Client: The target is the Nu1 subunit of terminase, a phage DNA packaging protein from Alphaproteobacteria.

Target sequence: MDNVVTAKQLADLIGITTEHVRRHQQAGVVFKTGRDKYLLRESIRGYCEHLRGVASGRGGDSAVATLTAERARQAREHADNTALKNAALRKELVPATDVVRGWADILTKVRAALLAVPSRVWQQAPHLTAEDKNIIDAELRLALAALGEGE

Starting minibinder: SMIRSTFLAAGKFKLFLVRLHKEGKISDELYDEMGQKTLKALKLLLEIAKLIGDPNAPTYAEAIKLFKKIIEEKDEDKAEEFISIMEAL

Modelled complex:
């Protein structure tokens, strides 16, 4: 097989226009050896390397294009793993928010019960001094605070 | 009463925790932690009920025993029983 082809033969072979062959020759991608004479094997190799570079956005060596394709695949796999991780976190976060709200409601009710009953306690135990009542109230408030802090 | 209302709310919260845990939506650690915190709150309220002479204090004490079983067994039926007892007061 002759290694010298015309621009039209090269264009037909690689599926581009003769105008694109000329542009790629000017860019050093395909190799002209004379008037309307192109090196077939060298130009096909150069064009394939160019296509790999265009796919990577960097151009150049087929080894570089292969490494770029591998990096793109790894980036896609990493993005997919991150998306799965975020979905799992979102699933756990919504129930956790509802649990925190439920616990806060319990604490609010406990605090309300504490505040609503001290007068009944003091009335039912009239022998207690004001100091005794203050100590009891302080211990109840400390116990309530410990429940909230344990969150 | 506020004590009864709080026990009722705790029962509903515990039923919610049991269901979420059964569905795999919360971890064993979160389920156990919230159950224990709620139990401590109920024990505090029982001591208040005893102090003020609440006639329902014995019922609250039995409810706390039932609440401990719900924690251990993760039993929806026992959680609903707890709620029913509090609603009947």
């Amino acid at each position: 097989m002759d290694n010298v082809v015309t621009a039209k033969q090269l264009a037909d072979l690689i599926g581009i226009t003769t105008e694109h062959v000329r542009r790629h020759q000017q860019a050093g991608v395909v190799f002209k050896t004379g008037r309307d004479k192109y090196l077939l094997r060298e130009s096909i190799r150069g064009y394939c390397e160019h296509l790999r570079g265009v796919a990577s956005g960097r151009g150049g060596d087929s080894a570089v294009a292969t490494l770029t394709a591998e990096r793109a695949r790894q980036a896609r796999e990493h993005a997919d793993n991150t998306a799965l991780k975020n979905a799992a976190l979102r699933k756990e976060l919504v129930p956790a928010t509802d649990v925190v709200r439920g616990w806060a409601d319990i604490l609010t009710k406990v605090r309300a019960a504490l505040l609503a009953v001290p007068s009944r306690v003091w009335q039912q135990a009239p022998h207690l001094t004001a100091e005794d009542k203050n100590i009891i109230d302080a211990e109840l408030r400390l116990a309530l605070a410990a429940l909230g802090e344990g969150e | 009463s506020m004590i009864r209302s709080t026990f009722l709310a705790a029962g509903k919260f515990k039923l919610f925790l049991v269901r979420l845990h059964k569905e795999g939506k919360i971890s064993d650690e979160l389920y156990d932690e919230m159950g224990q915190k709620t139990l401590k709150a109920l024990k505090l309220l029982l001591e208040i009920a005893k102090l003020i002479g609440d006639p329902n204090a014995p019922t609250y004490a039995e409810a706390i025993k039932l609440f401990k079983k719900i924690i251990e067994e993760k039993d929806e039926d026992k959680a609903e029983e707890f709620i029913s007892i509090m609603e009947a007061l």

Consultant: Every structure and binding outcome here is a computed prediction, not a measurement.

Client: The first round is T6I, in the binder's first helix. What happens?

Consultant: Predicted binding stays about the same. The starting design has no reliable placement on the target, whereas Ile6 is modelled against the target's Lys109 and Val110. Trading a hydroxyl for more hydrocarbon brings no clear advantage, so the starting design remains the running best.

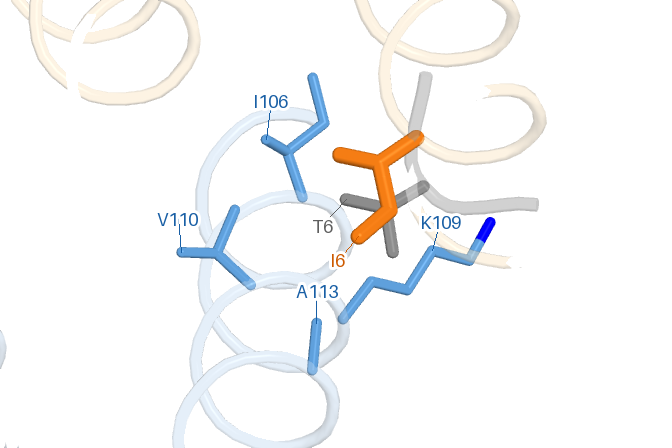
T6I, with the old side chain in gray, the new one in orange, and target residues Ile106, Lys109, Val110 and Ala113 in blue. Each close-up shows one of several predicted models, with close polar atoms joined by dashes; only those that persist from model to model count as bonds in the text.

Client: What about T38F, in the second helix?

Consultant: That design is predicted to bind more weakly. A large aromatic ring may be hard to fit where the small threonine sits, but neither version settles into a trustworthy pose, so contacts can't confirm that.

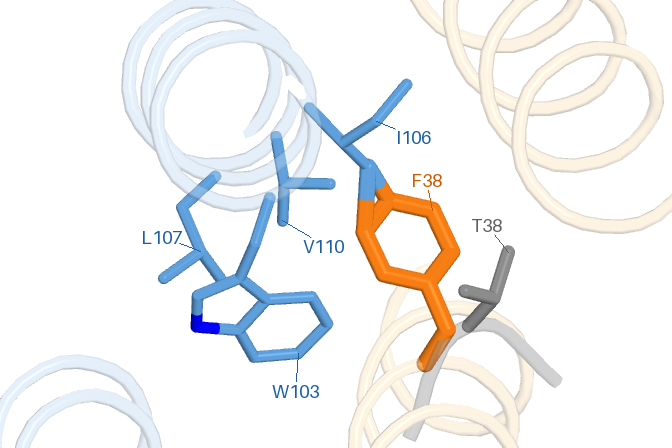
T38F, shown with target residues Trp103, Ile106, Leu107 and Val110.

Client: And F13N, back in the first helix?

Consultant: It is expected to be a weaker binder. A broad hydrophobic ring gives way to a short polar amide, which is costlier to bury. The placement is uncertain before and after, so I can't name a lost contact.

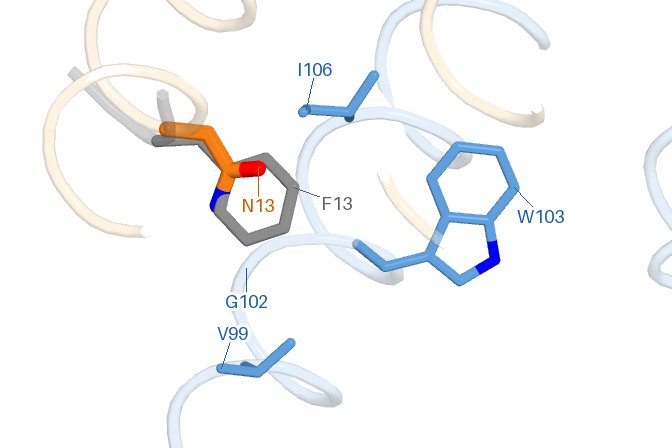
F13N alongside the target's Val99, Gly102, Trp103 and Ile106.

Client: L17K puts a charge one turn further along. How does it fare?

Consultant: Weaker binding is predicted, and the binder keeps Leu17. Lysine may be a poor substitute where a nonpolar side chain would be sheltered from water, though there is no dependable pose to check this against.

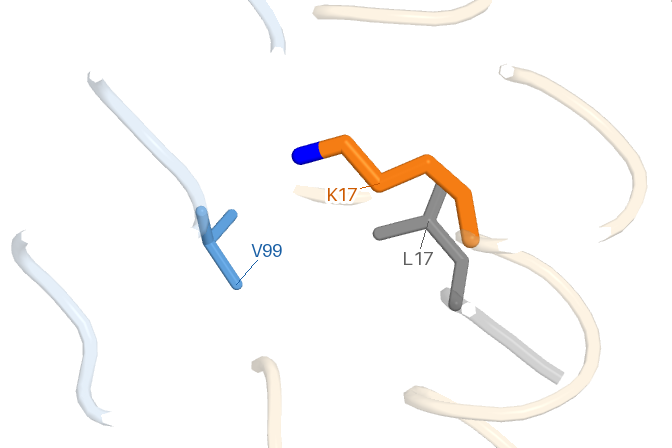
L17K with the target's Val99.

Client: What does L20A do, in the same helix?

Consultant: It leaves expected binding essentially unchanged. The binder still has no well-defined position on the target. Most of the leucine side chain seems dispensable at this stage, but the swap isn't carried forward.

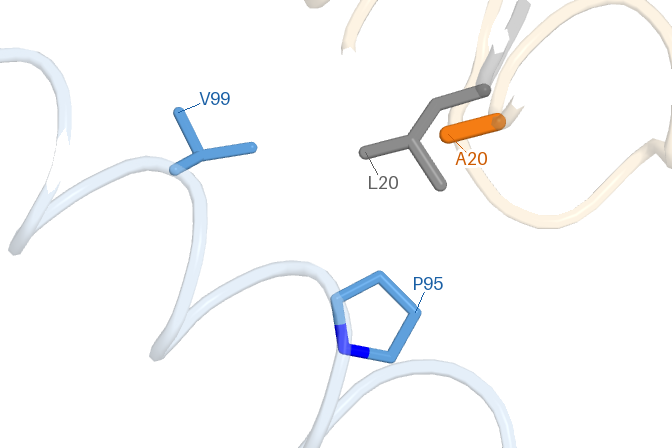
L20A, shown with target residues Pro95 and Val99.

Client: The next round returns to binder position 13 with F13T.

Consultant: This variant is predicted to bind more weakly, again without a reliable pose. Threonine and asparagine are both smaller and more polar than phenylalanine, and both do worse, which suggests that bulk or aromatic character matters here.

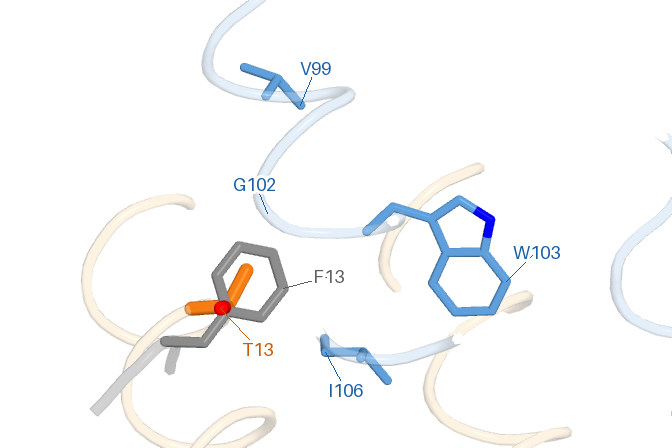
F13T with the target's Val99, Gly102, Trp103 and Ile106.

Client: How about F16L, also in the first helix?

Consultant: The prediction is about level with the running best. Leu16 is modelled touching the target's Asp98, while the starting design offers no firm contacts for comparison. A smaller hydrophobic side chain appears acceptable, but the binder retains Phe16.

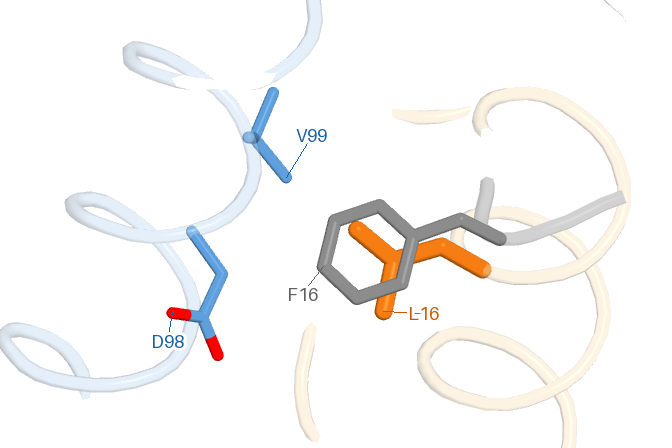
F16L beside target residues Asp98 and Val99.

Client: K37D reverses a charge in the second helix. What follows?

Consultant: A weaker binder is expected. Aspartate is both negative and much shorter than lysine. With neither design placed convincingly, I can't separate charge from reach. The starting design is still the running best.

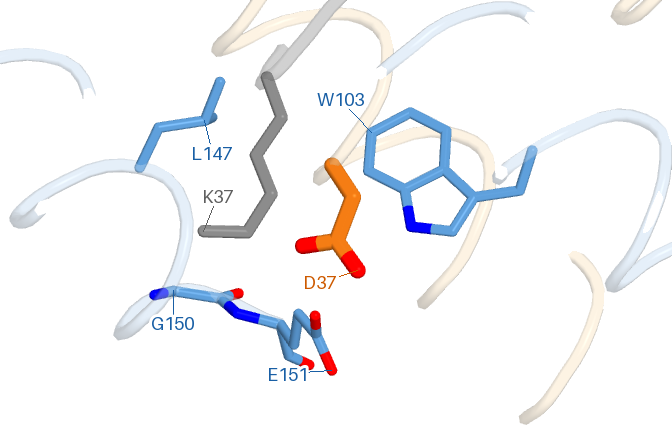
K37D with target residues Trp103, Leu147, Gly150 and Glu151.

Client: And M34Y, about a turn earlier in that helix?

Consultant: This one is predicted to bind more tightly. Where the methionine version has no settled pose, Tyr34 rests against the target's Val99 and Trp103. Its broad ring plausibly suits that aliphatic and aromatic surface. M34Y becomes the running best.

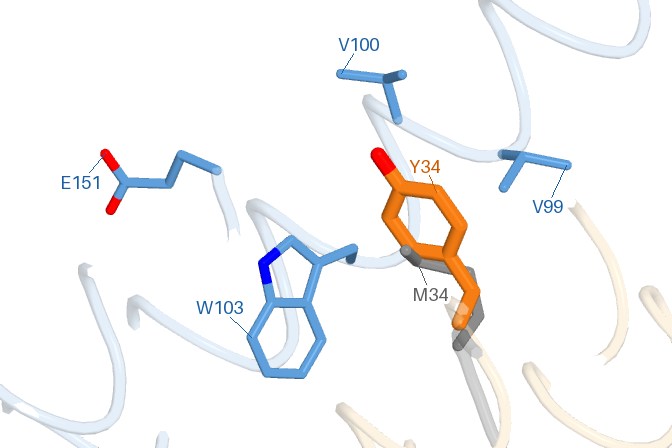
M34Y with the target's Val99, Val100, Trp103 and Glu151.

Client: On that background, what does F16E do?

Consultant: Predicted binding hardly moves. The binder's Phe16 lies against the target's Asp98 and Val99, while Glu16 gives up that packing and brings a negative charge near Asp98. Elsewhere, binder Ala41 gains contact with target Leu147, which might offset the repulsion. The swap is left behind.

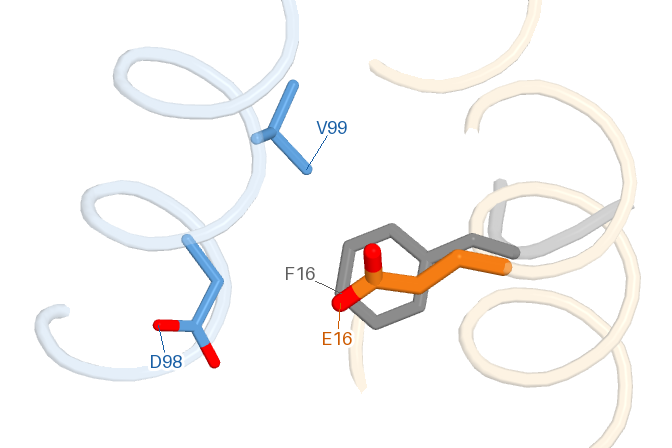
F16E, shown with target residues Asp98 and Val99.

Client: What about F13Y, which adds a hydroxyl to the ring?

Consultant: It is expected to be a stronger binder. Tyr13 keeps phenylalanine's contacts with the target's Val99, Gly102, Trp103 and Ile106, and adds a hydrogen bond to the Val99 backbone. Binder Tyr34 also reaches target Val100, and binder Ala41 meets target Leu147.

Glycine has no side chain, so the target's Gly102 probably leaves a hollow for a ring. Tyrosine would fill it while adding a polar anchor, whereas asparagine and threonine would be too small. The running best is now F13Y+M34Y.

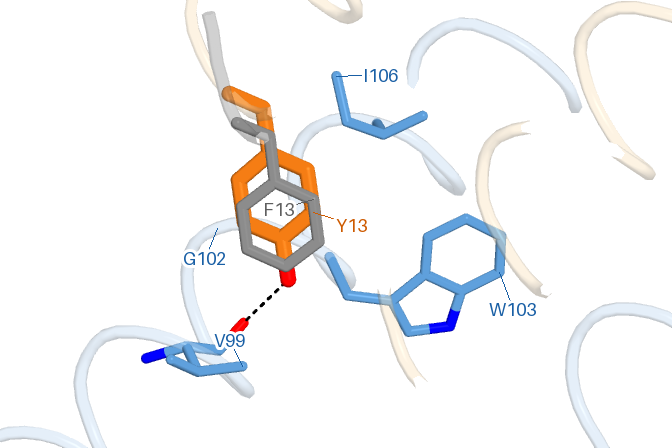
F13Y alongside target residues Val99, Gly102, Trp103 and Ile106.

Client: K37W puts an aromatic side chain into the second helix. How does that go?

Consultant: The design is predicted to bind far more weakly. The binder's Lys37 lies along the target's Trp103 and Gly150, and with tryptophan there the complex loses its reliable pose. I infer that a slender, flexible chain fits where a rigid double ring cannot, while the earlier aspartate may lack the reach or the suitable charge. Lys37 stays.

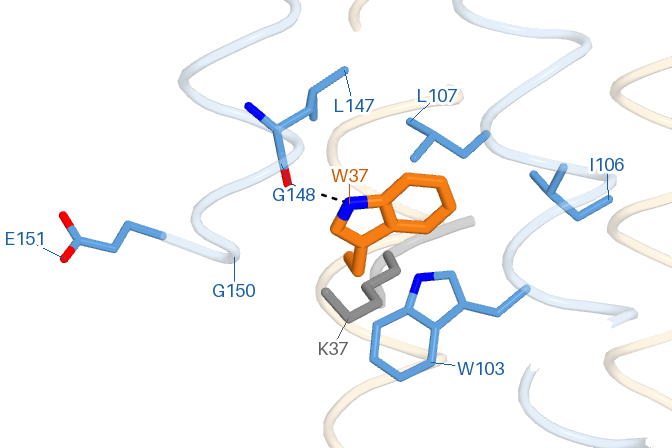
K37W with target residues including Trp103, Leu147, Gly150 and Glu151.

Client: Y34M restores the original methionine while keeping the binder's Tyr13. What is the result?

Consultant: Binding is predicted to weaken. Tyr34 touches the target's Val99, Val100 and Trp103, but Met34 retains only Trp103. The binder's loop residue Ile26 also loses target Pro95 and Val99, and its Leu30 loses target Ala96. Tyrosine seems to help seat this whole region, and it is kept.

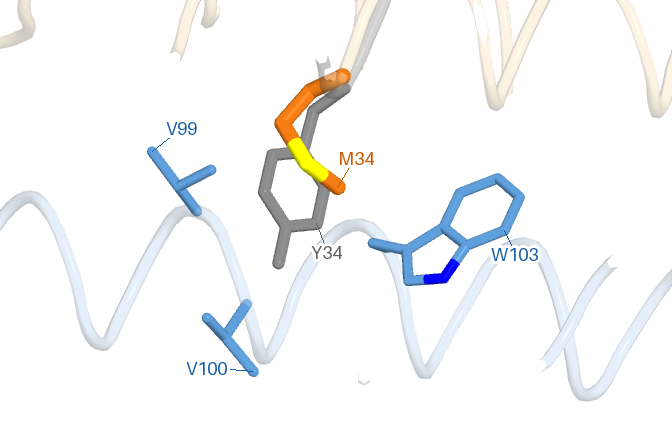
Y34M with the target's Val99, Val100 and Trp103.

Client: T6I comes up again, now on F13Y+M34Y. What happens here?

Consultant: Expected binding is much the same. Thr6 already touches the target's Lys109, and Ile6 adds Val110, but binder Met2 loses its contact with target Ala112. The gain and loss may cancel, and the running best stands.

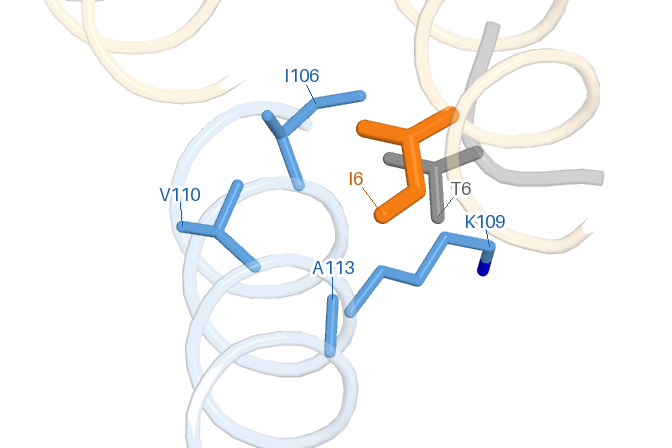
T6I, shown with target residues Ile106, Lys109, Val110 and Ala113.

Client: And I48L, further along the second helix?

Consultant: There is little change in predicted binding. Ile48 sits against the target's Leu114 and Val117, and Leu48 keeps these while adding Ala113. The isomers have similar size and hydrophobicity, which may be why the extra contact counts for little. The swap isn't adopted.

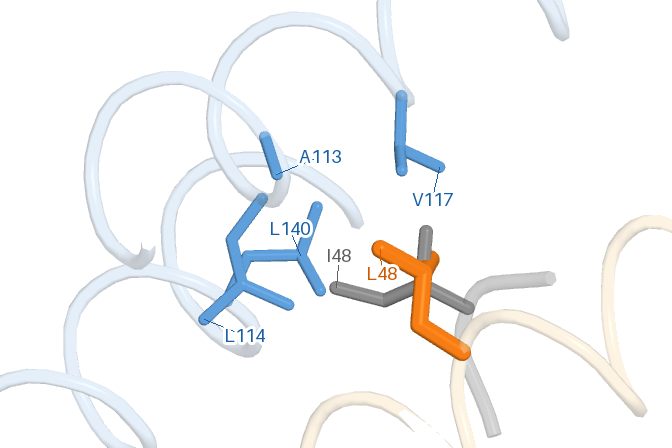
I48L with target residues Ala113, Leu114, Val117 and Leu140.

Client: K40N removes a positive charge from that helix. Does it matter?

Consultant: The design is expected to bind about as well as before. Lys40 forms a salt bridge with the target's Glu151, whereas Asn40 only grazes target Leu147. Salt bridges open to water often contribute little, which could apply here. The running best keeps its lysine.

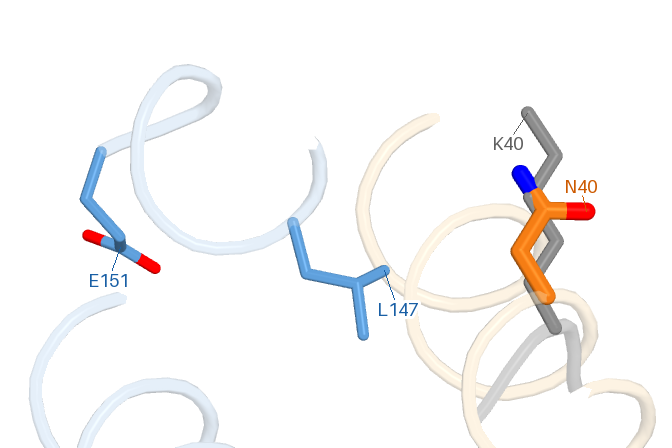
K40N beside the target's Leu147 and Glu151.

Client: What does Y34K do?

Consultant: It comes out roughly even in predicted binding. Lys34 loses the target's Val100 but still lies against Val99 and Trp103, and both it and binder Lys37 form salt bridges with target Glu151. Those may compensate for the missing ring. So an aromatic residue isn't essential: tyrosine and lysine both reach target Val99, which methionine misses. Tyr34 is carried forward.

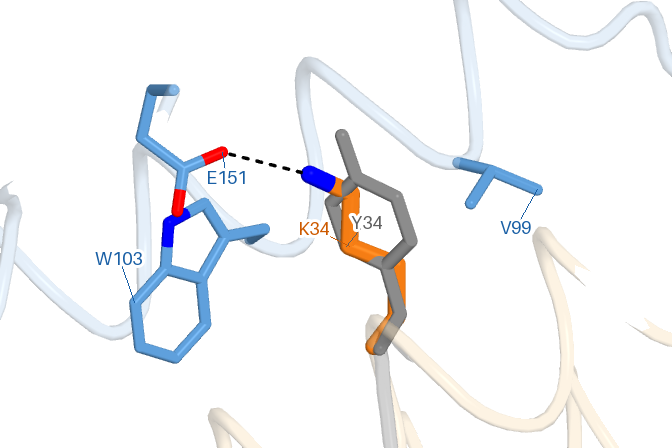
Y34K, with the old binder laid onto the new pose and target residues Val99, Trp103 and Glu151.

Client: How does I48G fare, in the second helix?

Consultant: It is predicted to bind far more tightly. Ile48 rests on the target's Leu114 and Val117, which Gly48 scarcely brushes. However, binder Leu45 now meets target Leu114, binder Leu51 meets target Val117, and binder Thr6 reaches target Val110.

Glycine usually destabilizes a helix, but here removing the side chain may let the surfaces draw closer, so that neighbouring residues do the packing. That would also fit the equally bulky leucine making little difference. The swap joins the running best.

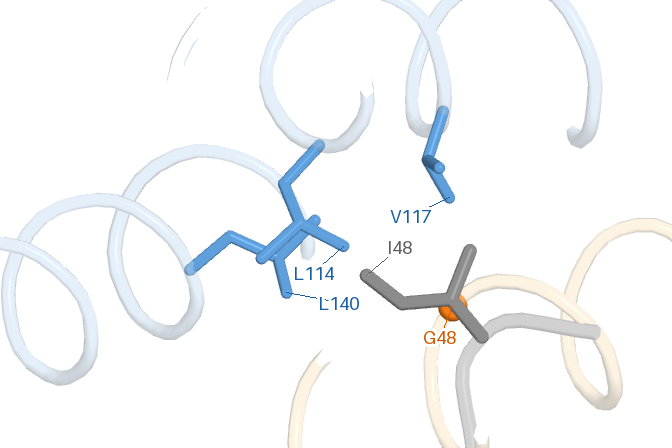
I48G with target residues Leu114, Val117 and Leu140.

Client: Which design is best overall?

Consultant: F13Y+M34Y+I48G. It is expected to be a far stronger binder than the starting design, and its interface is modelled with confidence.

Final sequence: SMIRSTFLAAGKYKLFLVRLHKEGKISDELYDEYGQKTLKALKLLLEGAKLIGDPNAPTYAEAIKLFKKIIEEKDEDKAEEFISIMEAL

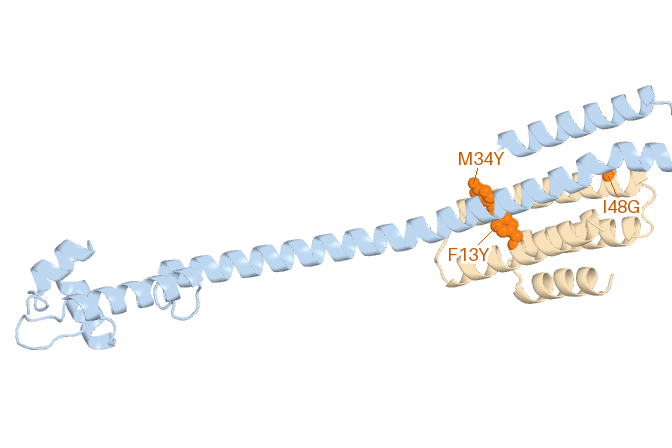
The whole final complex, with the target in pale blue, the binder in pale orange, and the side chains that differ from the start as orange spheres.

Client: So what does this target want from a binder?

Consultant: The predictions favor a pair of helices covering its largely hydrophobic helical surface, with several side chains gathered around target Trp103. At binder position 13 they favor a ring over target Gly102, preferably tyrosine for its hydrogen bond to the Val99 backbone. Binder position 34 does best reaching both target Val99 and Trp103, as tyrosine or lysine can. At 37 they favor lysine, which in the final model runs along target Trp103 and hydrogen bonds to the Gly150 backbone.

Further along, they favor glycine at binder position 48 among larger hydrophobic neighbours. The binder's Leu44 and Leu45 cover target Leu114, and its Leu51 and Ile52 cover target Val117, though no swap tests those residues individually. Binder positions 6, 16, 20 and 40 tolerate the swaps tried without benefiting.

On the binder, the predictions argue against small polar residues at 13, methionine at 34, and aspartate or tryptophan at 37. They also disfavor phenylalanine at 38 and lysine at 17, where leucine ends up against target Val99, although both results come from designs with uncertain poses. Added bulk or an extra contact is not enough by itself, and what they seem to reward is a side chain that lets its neighbours fit too.